# Shaping a minibinder interface against an Hpt domain

The target is an Hpt domain-containing protein from Flammeovirgaceae.

Target sequence: MAISTYPMDFSFTDTLFEGDKEGYIDFLSISIDEFESDFPKLKVALEDKDSDLFSAVKHKFSTRLHTFNLDTLERFMADVGANYKEDVNSVDPTMAWAELERHLRNILDTLNEKLSEIKNN

Starting binder: EEEEEEEQAELLLELAEEFLFGGHDFENSEDIKEKYQKLSPEMRKVFIELLQDSELLREAIALLRNR

Co-folded model of the target and the binder:
Amino acid sequence: MAISTYPMDFSFTDTLFEGDKEGYIDFLSISIDEFESDFPKLKVALEDKDSDLFSAVKHKFSTRLHTFNLDTLERFMADVGANYKEDVNSVDPTMAWAELERHLRNILDTLNEKLSEIKNN
Amino acid sequence: EEEEEEEQAELLLELAEEFLFGGHDFENSEDIKEKYQKLSPEMRKVFIELLQDSELLREAIALLRNR
């Protein structure tokens, strides 16, 4: 059974792309690429204690987080960002990155499973 | 023709605004789908790319409002 347990919500995009299989494939493919491109920037921001870079990437992400109802990740990133703005030393970069990386791995696995499902229908 | 191009620009603007400022519940997703399906294939690709980046989406809205 290939059902993901990660709480990523496809109900909005399933509705949006109803009747446009090629558009959905393009959307999912681009989403995978953008997550893969953006997450290393979060790692750099944490390692360099760069609050501005973290906030810029978080802001870029916001539409994707809402699209897939990724509330837990959104709240975690908001908490990290707020703490970072108050005091860059209030965030443990190793622990913050471990949590972000866990989310990224789950998101990518889930998106790839969905993409495969759409391509095979 | 010029009327069709203006219609596409208005559809893209409405879609972008509804996506950025609207909720993602079922009724909103049906309204967004309806407008998306009226877009040409070229404009659908533009919309899909805008969905990835909130800054690009905001910039597109500003440009479309001032066209």

Every structure and effect described here comes from a computed prediction of the interface, not from measurement.

## The surface around target F12 and T15

The first candidate carries the binder substitutions H24->Y, S29->A and Q37->R, and computed binding goes up. In a loop, H24 touches only target F12, while the larger Y24 also reaches H66 and T67. On helix 2, A29 still lies against target F12 and T15, and R37 keeps the hydrogen bond to the target's E18 backbone. Wider aromatic packing is a plausible cause, although no substitution is tested alone. This candidate becomes the parent sequence.

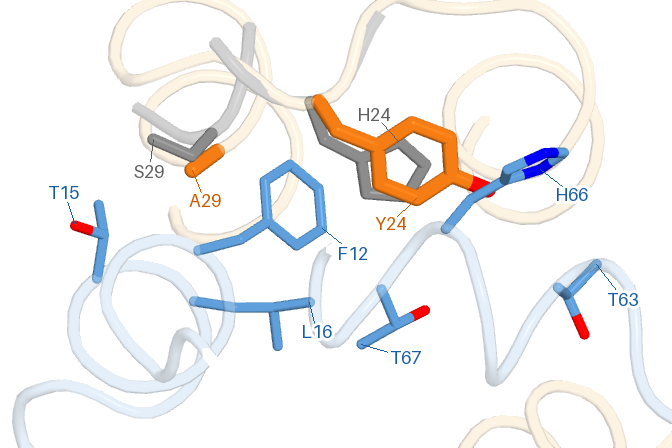
H24->Y and S29->A near target F12, T15, H66 and T67, with old side chains gray, new ones orange and target residues blue. Here and below, any dashes link polar atoms that lie close in one sampled model; the text goes by what most predictions agree on, which may be fewer bonds.

Next come A29->E, R44->W and D53->Y, whose predicted effect is strongly negative. The binder cannot be placed reliably, so only the old contacts offer clues. Glutamate brings charge beside target F12, tryptophan cannot form helix 3's salt bridge to target D20, and tyrosine replaces a loop acid next to target K60. Any of these could contribute.

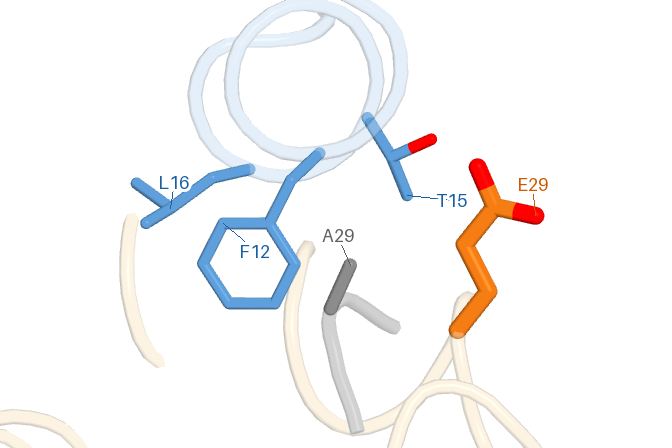
A29->E laid onto the parent's pose, beside target F12, T15 and L16.

## The patch around target F27

With F19->M and Q52->L, computed binding is about unchanged. On helix 1, M19 retains target F12 but loses T63. In the loop after helix 3, L52 gives up glutamine's hydrogen bond to target S31 and adds packing against F27 and R64. These trades may cancel, and neither substitution is kept.

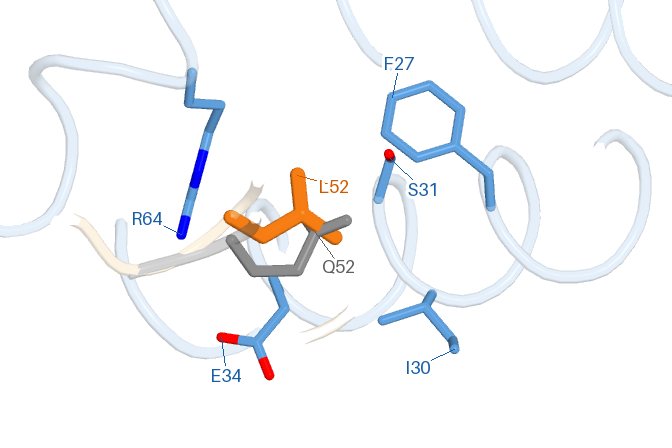
Q52->L among target F27, I30, S31, E34 and R64.

The candidate with K33->R and L51->M outperforms the parent sequence in silico. On helix 2, R33 preserves the salt bridge to target E18 and the contact with L16, and now also touches T15 and hydrogen-bonds to its backbone. On helix 3, M51 reaches target F17 as well as F27, which leucine already touches. Arginine can bond in several directions, and flexible methionine fits well between aromatic rings, so either may help. Both are carried into the new parent sequence.

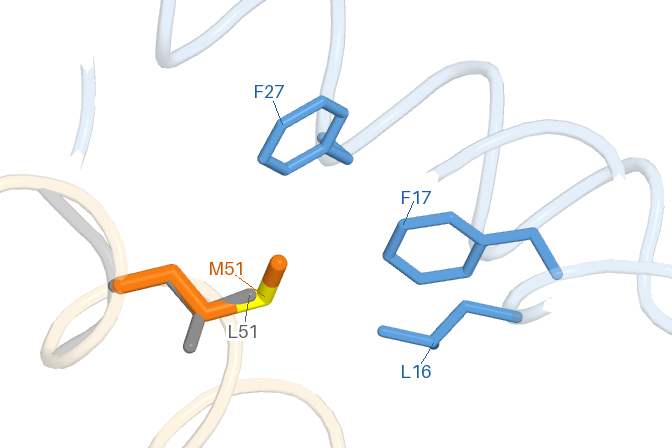
L51->M beside target L16, F17 and F27.

## The edge at target S11 and T15

D25->S with F26->Q is predicted to be harmless, without bringing a gain. Loop position 25 only grazes target F12 in either form. On helix 2, F26 rests against target T15, whereas Q26 hydrogen-bonds to T15 and the S11 backbone. Polar bonding apparently stands in for packing here. The parent sequence stays.

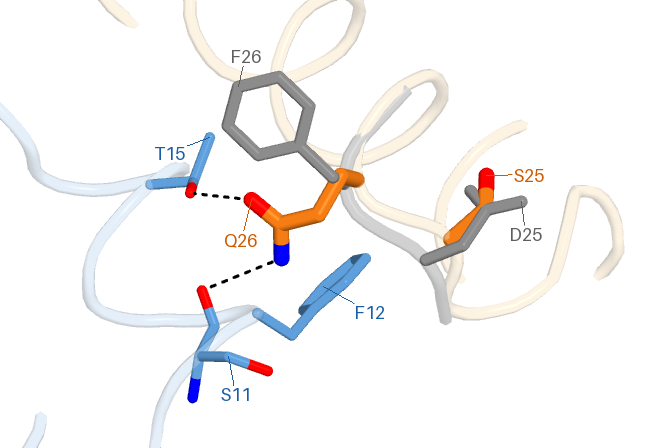
F26->Q and D25->S near target S11, F12 and T15.

Pairing F26->Q with R44->K leaves predicted affinity level. Q26 makes the same bonds, while K44 scarcely reaches target D20, arginine's salt-bridge partner. That bridge therefore looks dispensable, at least alongside Q26. Neither substitution is adopted.

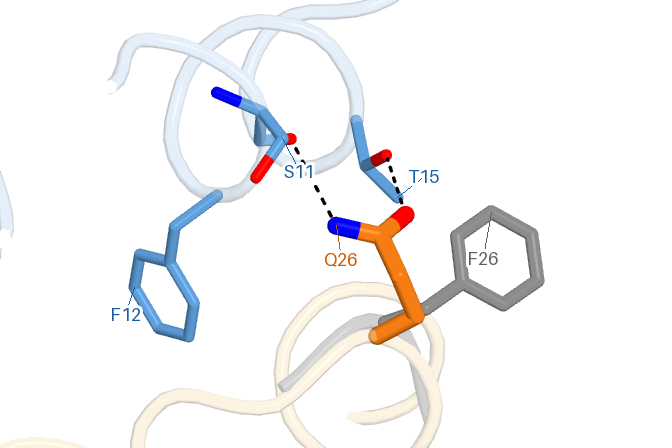
F26->Q beside target S11, F12 and T15.

Combining D25->S, F26->Q and E55->D has a neutral predicted effect. S25 remains peripheral, and Q26 again bonds to target S11 and T15. On helix 4, the shorter D55 hydrogen-bonds to target H59, which E55 leans against. Exposed hydrogen bonds compete with water, which may be why they add little. The parent sequence is retained.

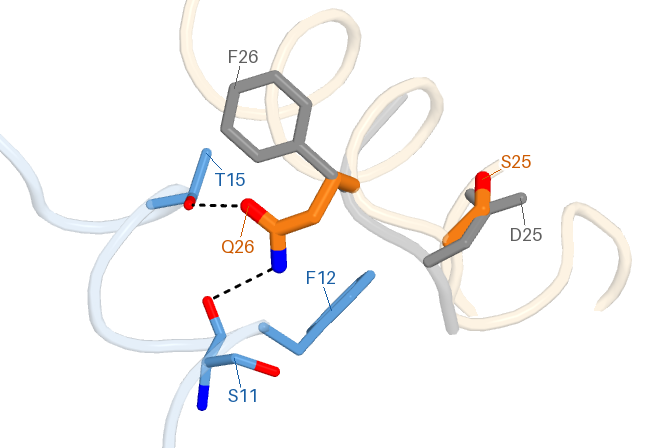
Target S11, F12 and T15 with the binder's F26->Q and D25->S.

## From target H59 to T63, and the neighboring aromatic surface

After Q52->S and S54->P, computed binding holds steady. S52 loses glutamine's packing along target I30, S31 and E34 and its bonds to S31 and R64, but hydrogen-bonds to E34. At the start of helix 4, proline replaces serine's bonds to target H59, K60 and S62 with packing against H59 and K60, while still touching T63. Proline often suits the beginning of a helix, which may offset the lost bonds. The pair is not carried forward.

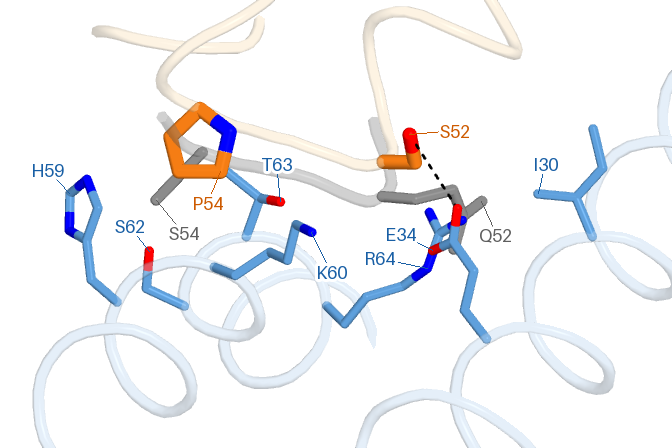
Q52->S and S54->P near target E34, H59, K60, S62 and T63.

A candidate bearing F19->L and F26->A matches the parent sequence in silico and does not replace it. L19 keeps target F12 but loses T63, and A26 hardly meets target T15. Neither of these binder rings seems essential.

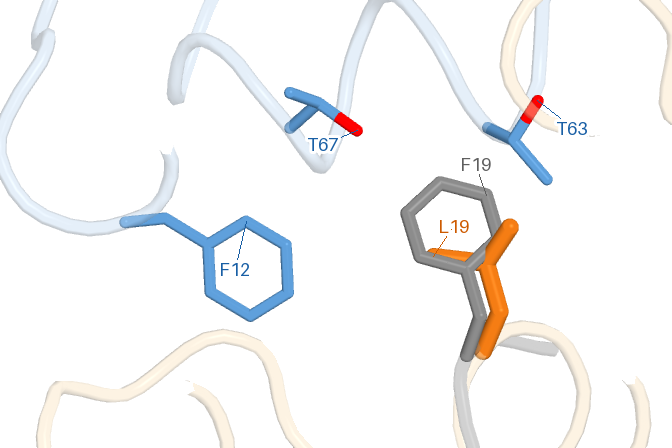
F19->L near target F12, T63 and T67.

For N28->P, I48->V and S54->K, predicted affinity is lower. Position 28 on helix 2 only brushes target F12 before and after. On helix 3, the smaller V48 holds target F17 and F27 but loses G23 and D26. K54 drops serine's bonds to target H59 and S62. Since the P54 candidate tolerates losing those bonds, thinner packing at 48 is a reasonable suspect, though proline at 28 or a positive charge near target K60 could also matter.

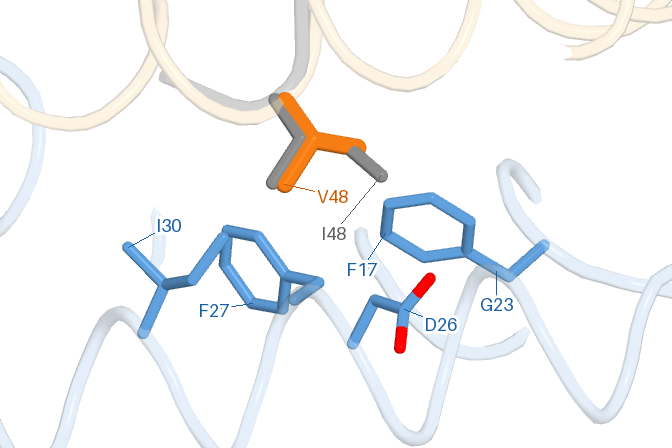
I48->V against target F17, G23, D26 and F27.

## The flanks at target D20 and H59

The set Y24->P, Y36->F and R37->Y is predicted to be harmful. P24 gives up tyrosine's packing against target F12, H66 and T67, making a backbone bond to target N69 instead. On helix 2, F36 lacks the hydroxyl that bonds to target D20. Y37 picks up a bond to D20 and shifts its backbone partner from target E18 to L16. The new bonds apparently fail to repay the losses.

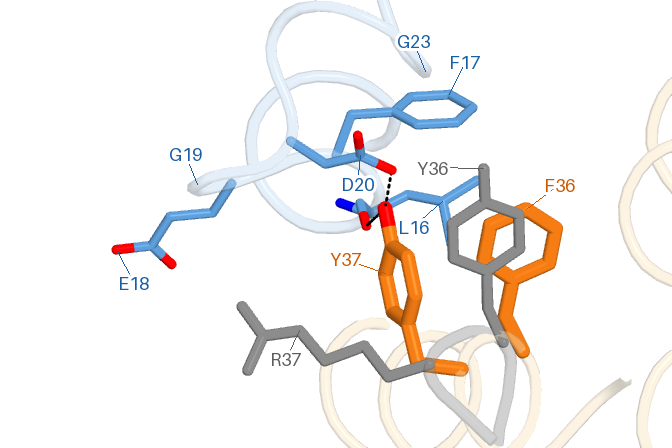
Y36->F and R37->Y beside target L16, F17, E18 and D20.

L20->Y and E55->L make little difference to computed binding. On helix 1, L20 only skims target T63, and Y20 finds no consistent partner. L55 lies against target K60 as well as H59, suggesting that this position does not need an acid. The parent sequence is unchanged.

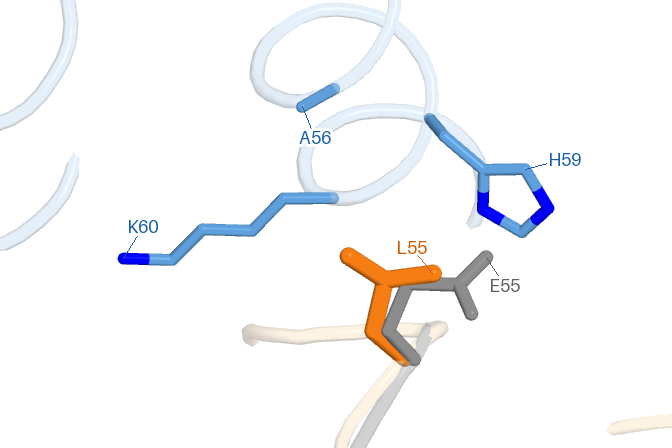
E55->L near target A56, H59 and K60.

## The hydrophobic center at target L16, F17 and F27

With Y24->L, I32->Y and I48->Y, computed binding goes down. L24 retains only target H66, and position 32 on helix 2 switches from target L16 to F12. Y48 keeps isoleucine's partners and adds target I30 and a hydrogen bond to D26, yet binder M51 loses target F17 and binder R33 loses its bond to target T15. The bulkier rings may gain their contacts at their neighbors' expense.

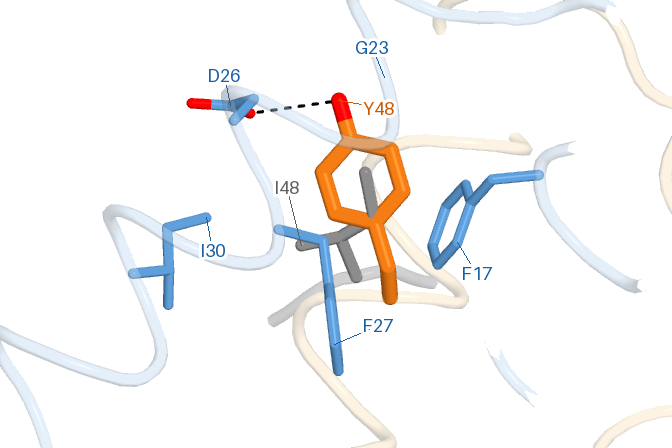
I48->Y among target F17, G23, D26, F27 and I30.

The candidate carrying Y24->H, F26->P and M51->L underperforms in silico. H24 touches the same target residues as tyrosine here, so the contacts reveal no loss at that position. P26 has little contact with target T15, binder R33 loses its hold on that threonine, and L51 no longer reaches target F17. Because alanine and glutamine are tolerated at 26, proline's backbone constraint or the reduced reach at 51 is a likelier cause than the missing ring.

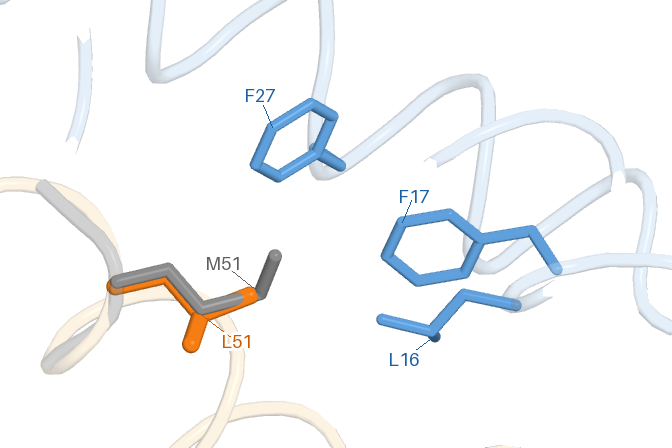
M51->L beside target L16, F17 and F27.

R33->L, Y36->N and M51->I together give far lower predicted affinity. No dependable bound arrangement emerges. Judging from the parent sequence, leucine cannot form a salt bridge with target E18, asparagine lacks the ring that covers target F17, and branched isoleucine may not span target F17 and F27. Their separate costs are unknown.

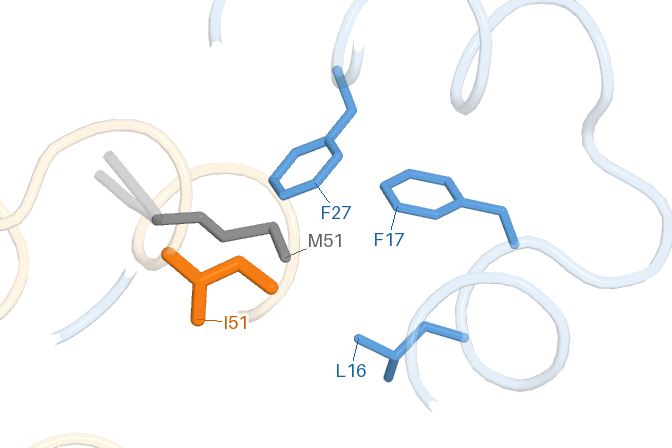
M51->I with target L16, F17 and F27.

When Y24->L, I48->S and D53->Y are combined, computed binding falls sharply. L24 keeps all of tyrosine's partners this time. The small, polar S48 touches only target F27, losing F17, G23 and D26, and binder M51 also loses target F17. Y53 gives up target K60 without finding a lasting replacement. An underfilled hydrophobic center could explain the drop, but Y53 also appears in an earlier strongly negative candidate and may share the blame.

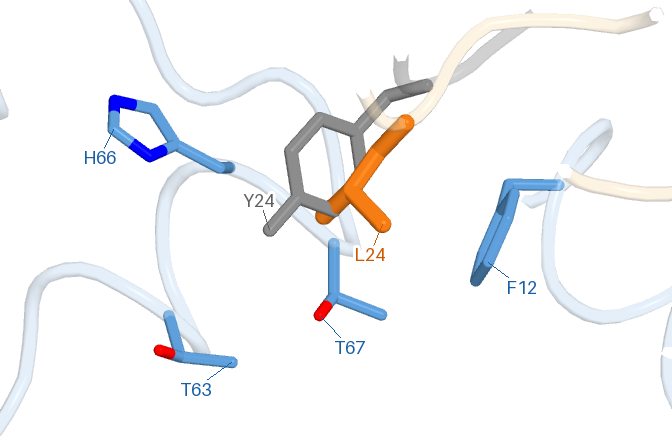
Y24->L near target F12, T63, H66 and T67.

The substitutions A29->L, Y36->K and M51->I are predicted to be very harmful. The binder shifts on the target, with the larger L29 touching target S11 and F12 instead of F12 and T15. K36 leaves target F17 and D20 for L16, and I51 keeps target F27 but loses F17. Crowding at 29 and poorer coverage of target F17 are both plausible causes. The parent sequence stands.

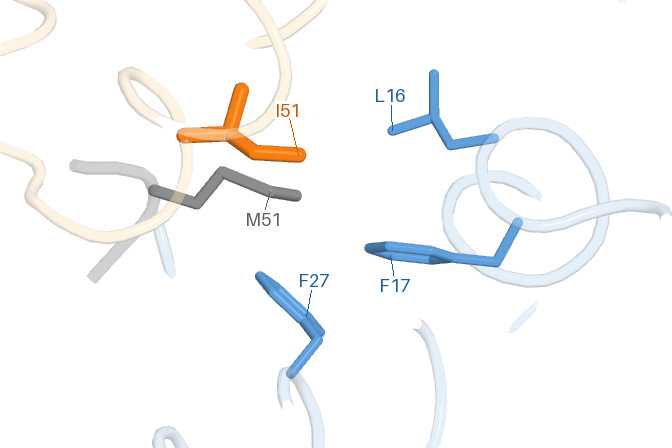
Target L16, F17 and F27 around the binder's M51->I.

## What this target wants from a binder

The best design carries H24->Y, S29->A, K33->R, Q37->R and L51->M. Its interface is confidently modelled, and its predicted affinity is higher than the starting binder's.

Final sequence: EEEEEEEQAELLLELAEEFLFGGYDFENAEDIREKYRKLSPEMRKVFIELMQDSELLREAIALLRNR

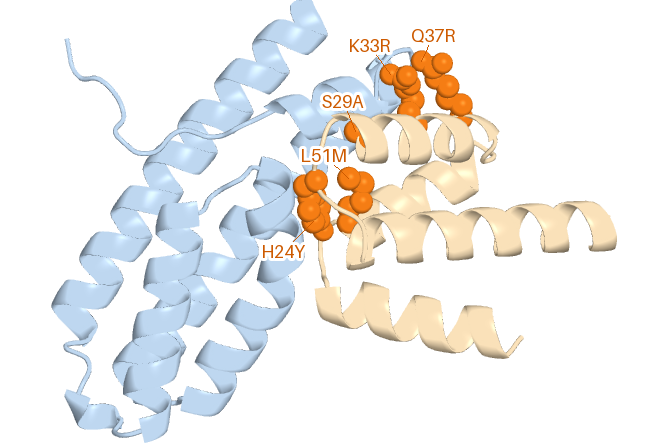
The final complex, with the target pale blue, the binder pale orange and side chains that differ from the start as orange spheres.

Because substitutions come in groups, the preference at each position is an inference. The predictions favor close hydrophobic coverage of target F17 and F27, supplied by a medium-sized isoleucine at binder position 48, a flexible methionine at 51 and a tyrosine at 36 whose hydroxyl also reaches target D20. Around target F12, they favor an aromatic residue at binder position 24 and a small one at 29. Arginines at binder positions 33 and 37 suit the backbone of target T15 and E18, with R33 also pairing with the E18 acid.

Binder positions 19, 20, 25, 52 and 55 accept the replacements tried with little computed change, as does 26 with glutamine or alanine. Extra hydrogen bonds at the edge bring no evident gain. The predictions disfavor combinations that shrink or enlarge binder I48, shorten M51, replace Y36, crowd A29, put proline at 24, 26 or 28, or exchange D53 for tyrosine beside target K60.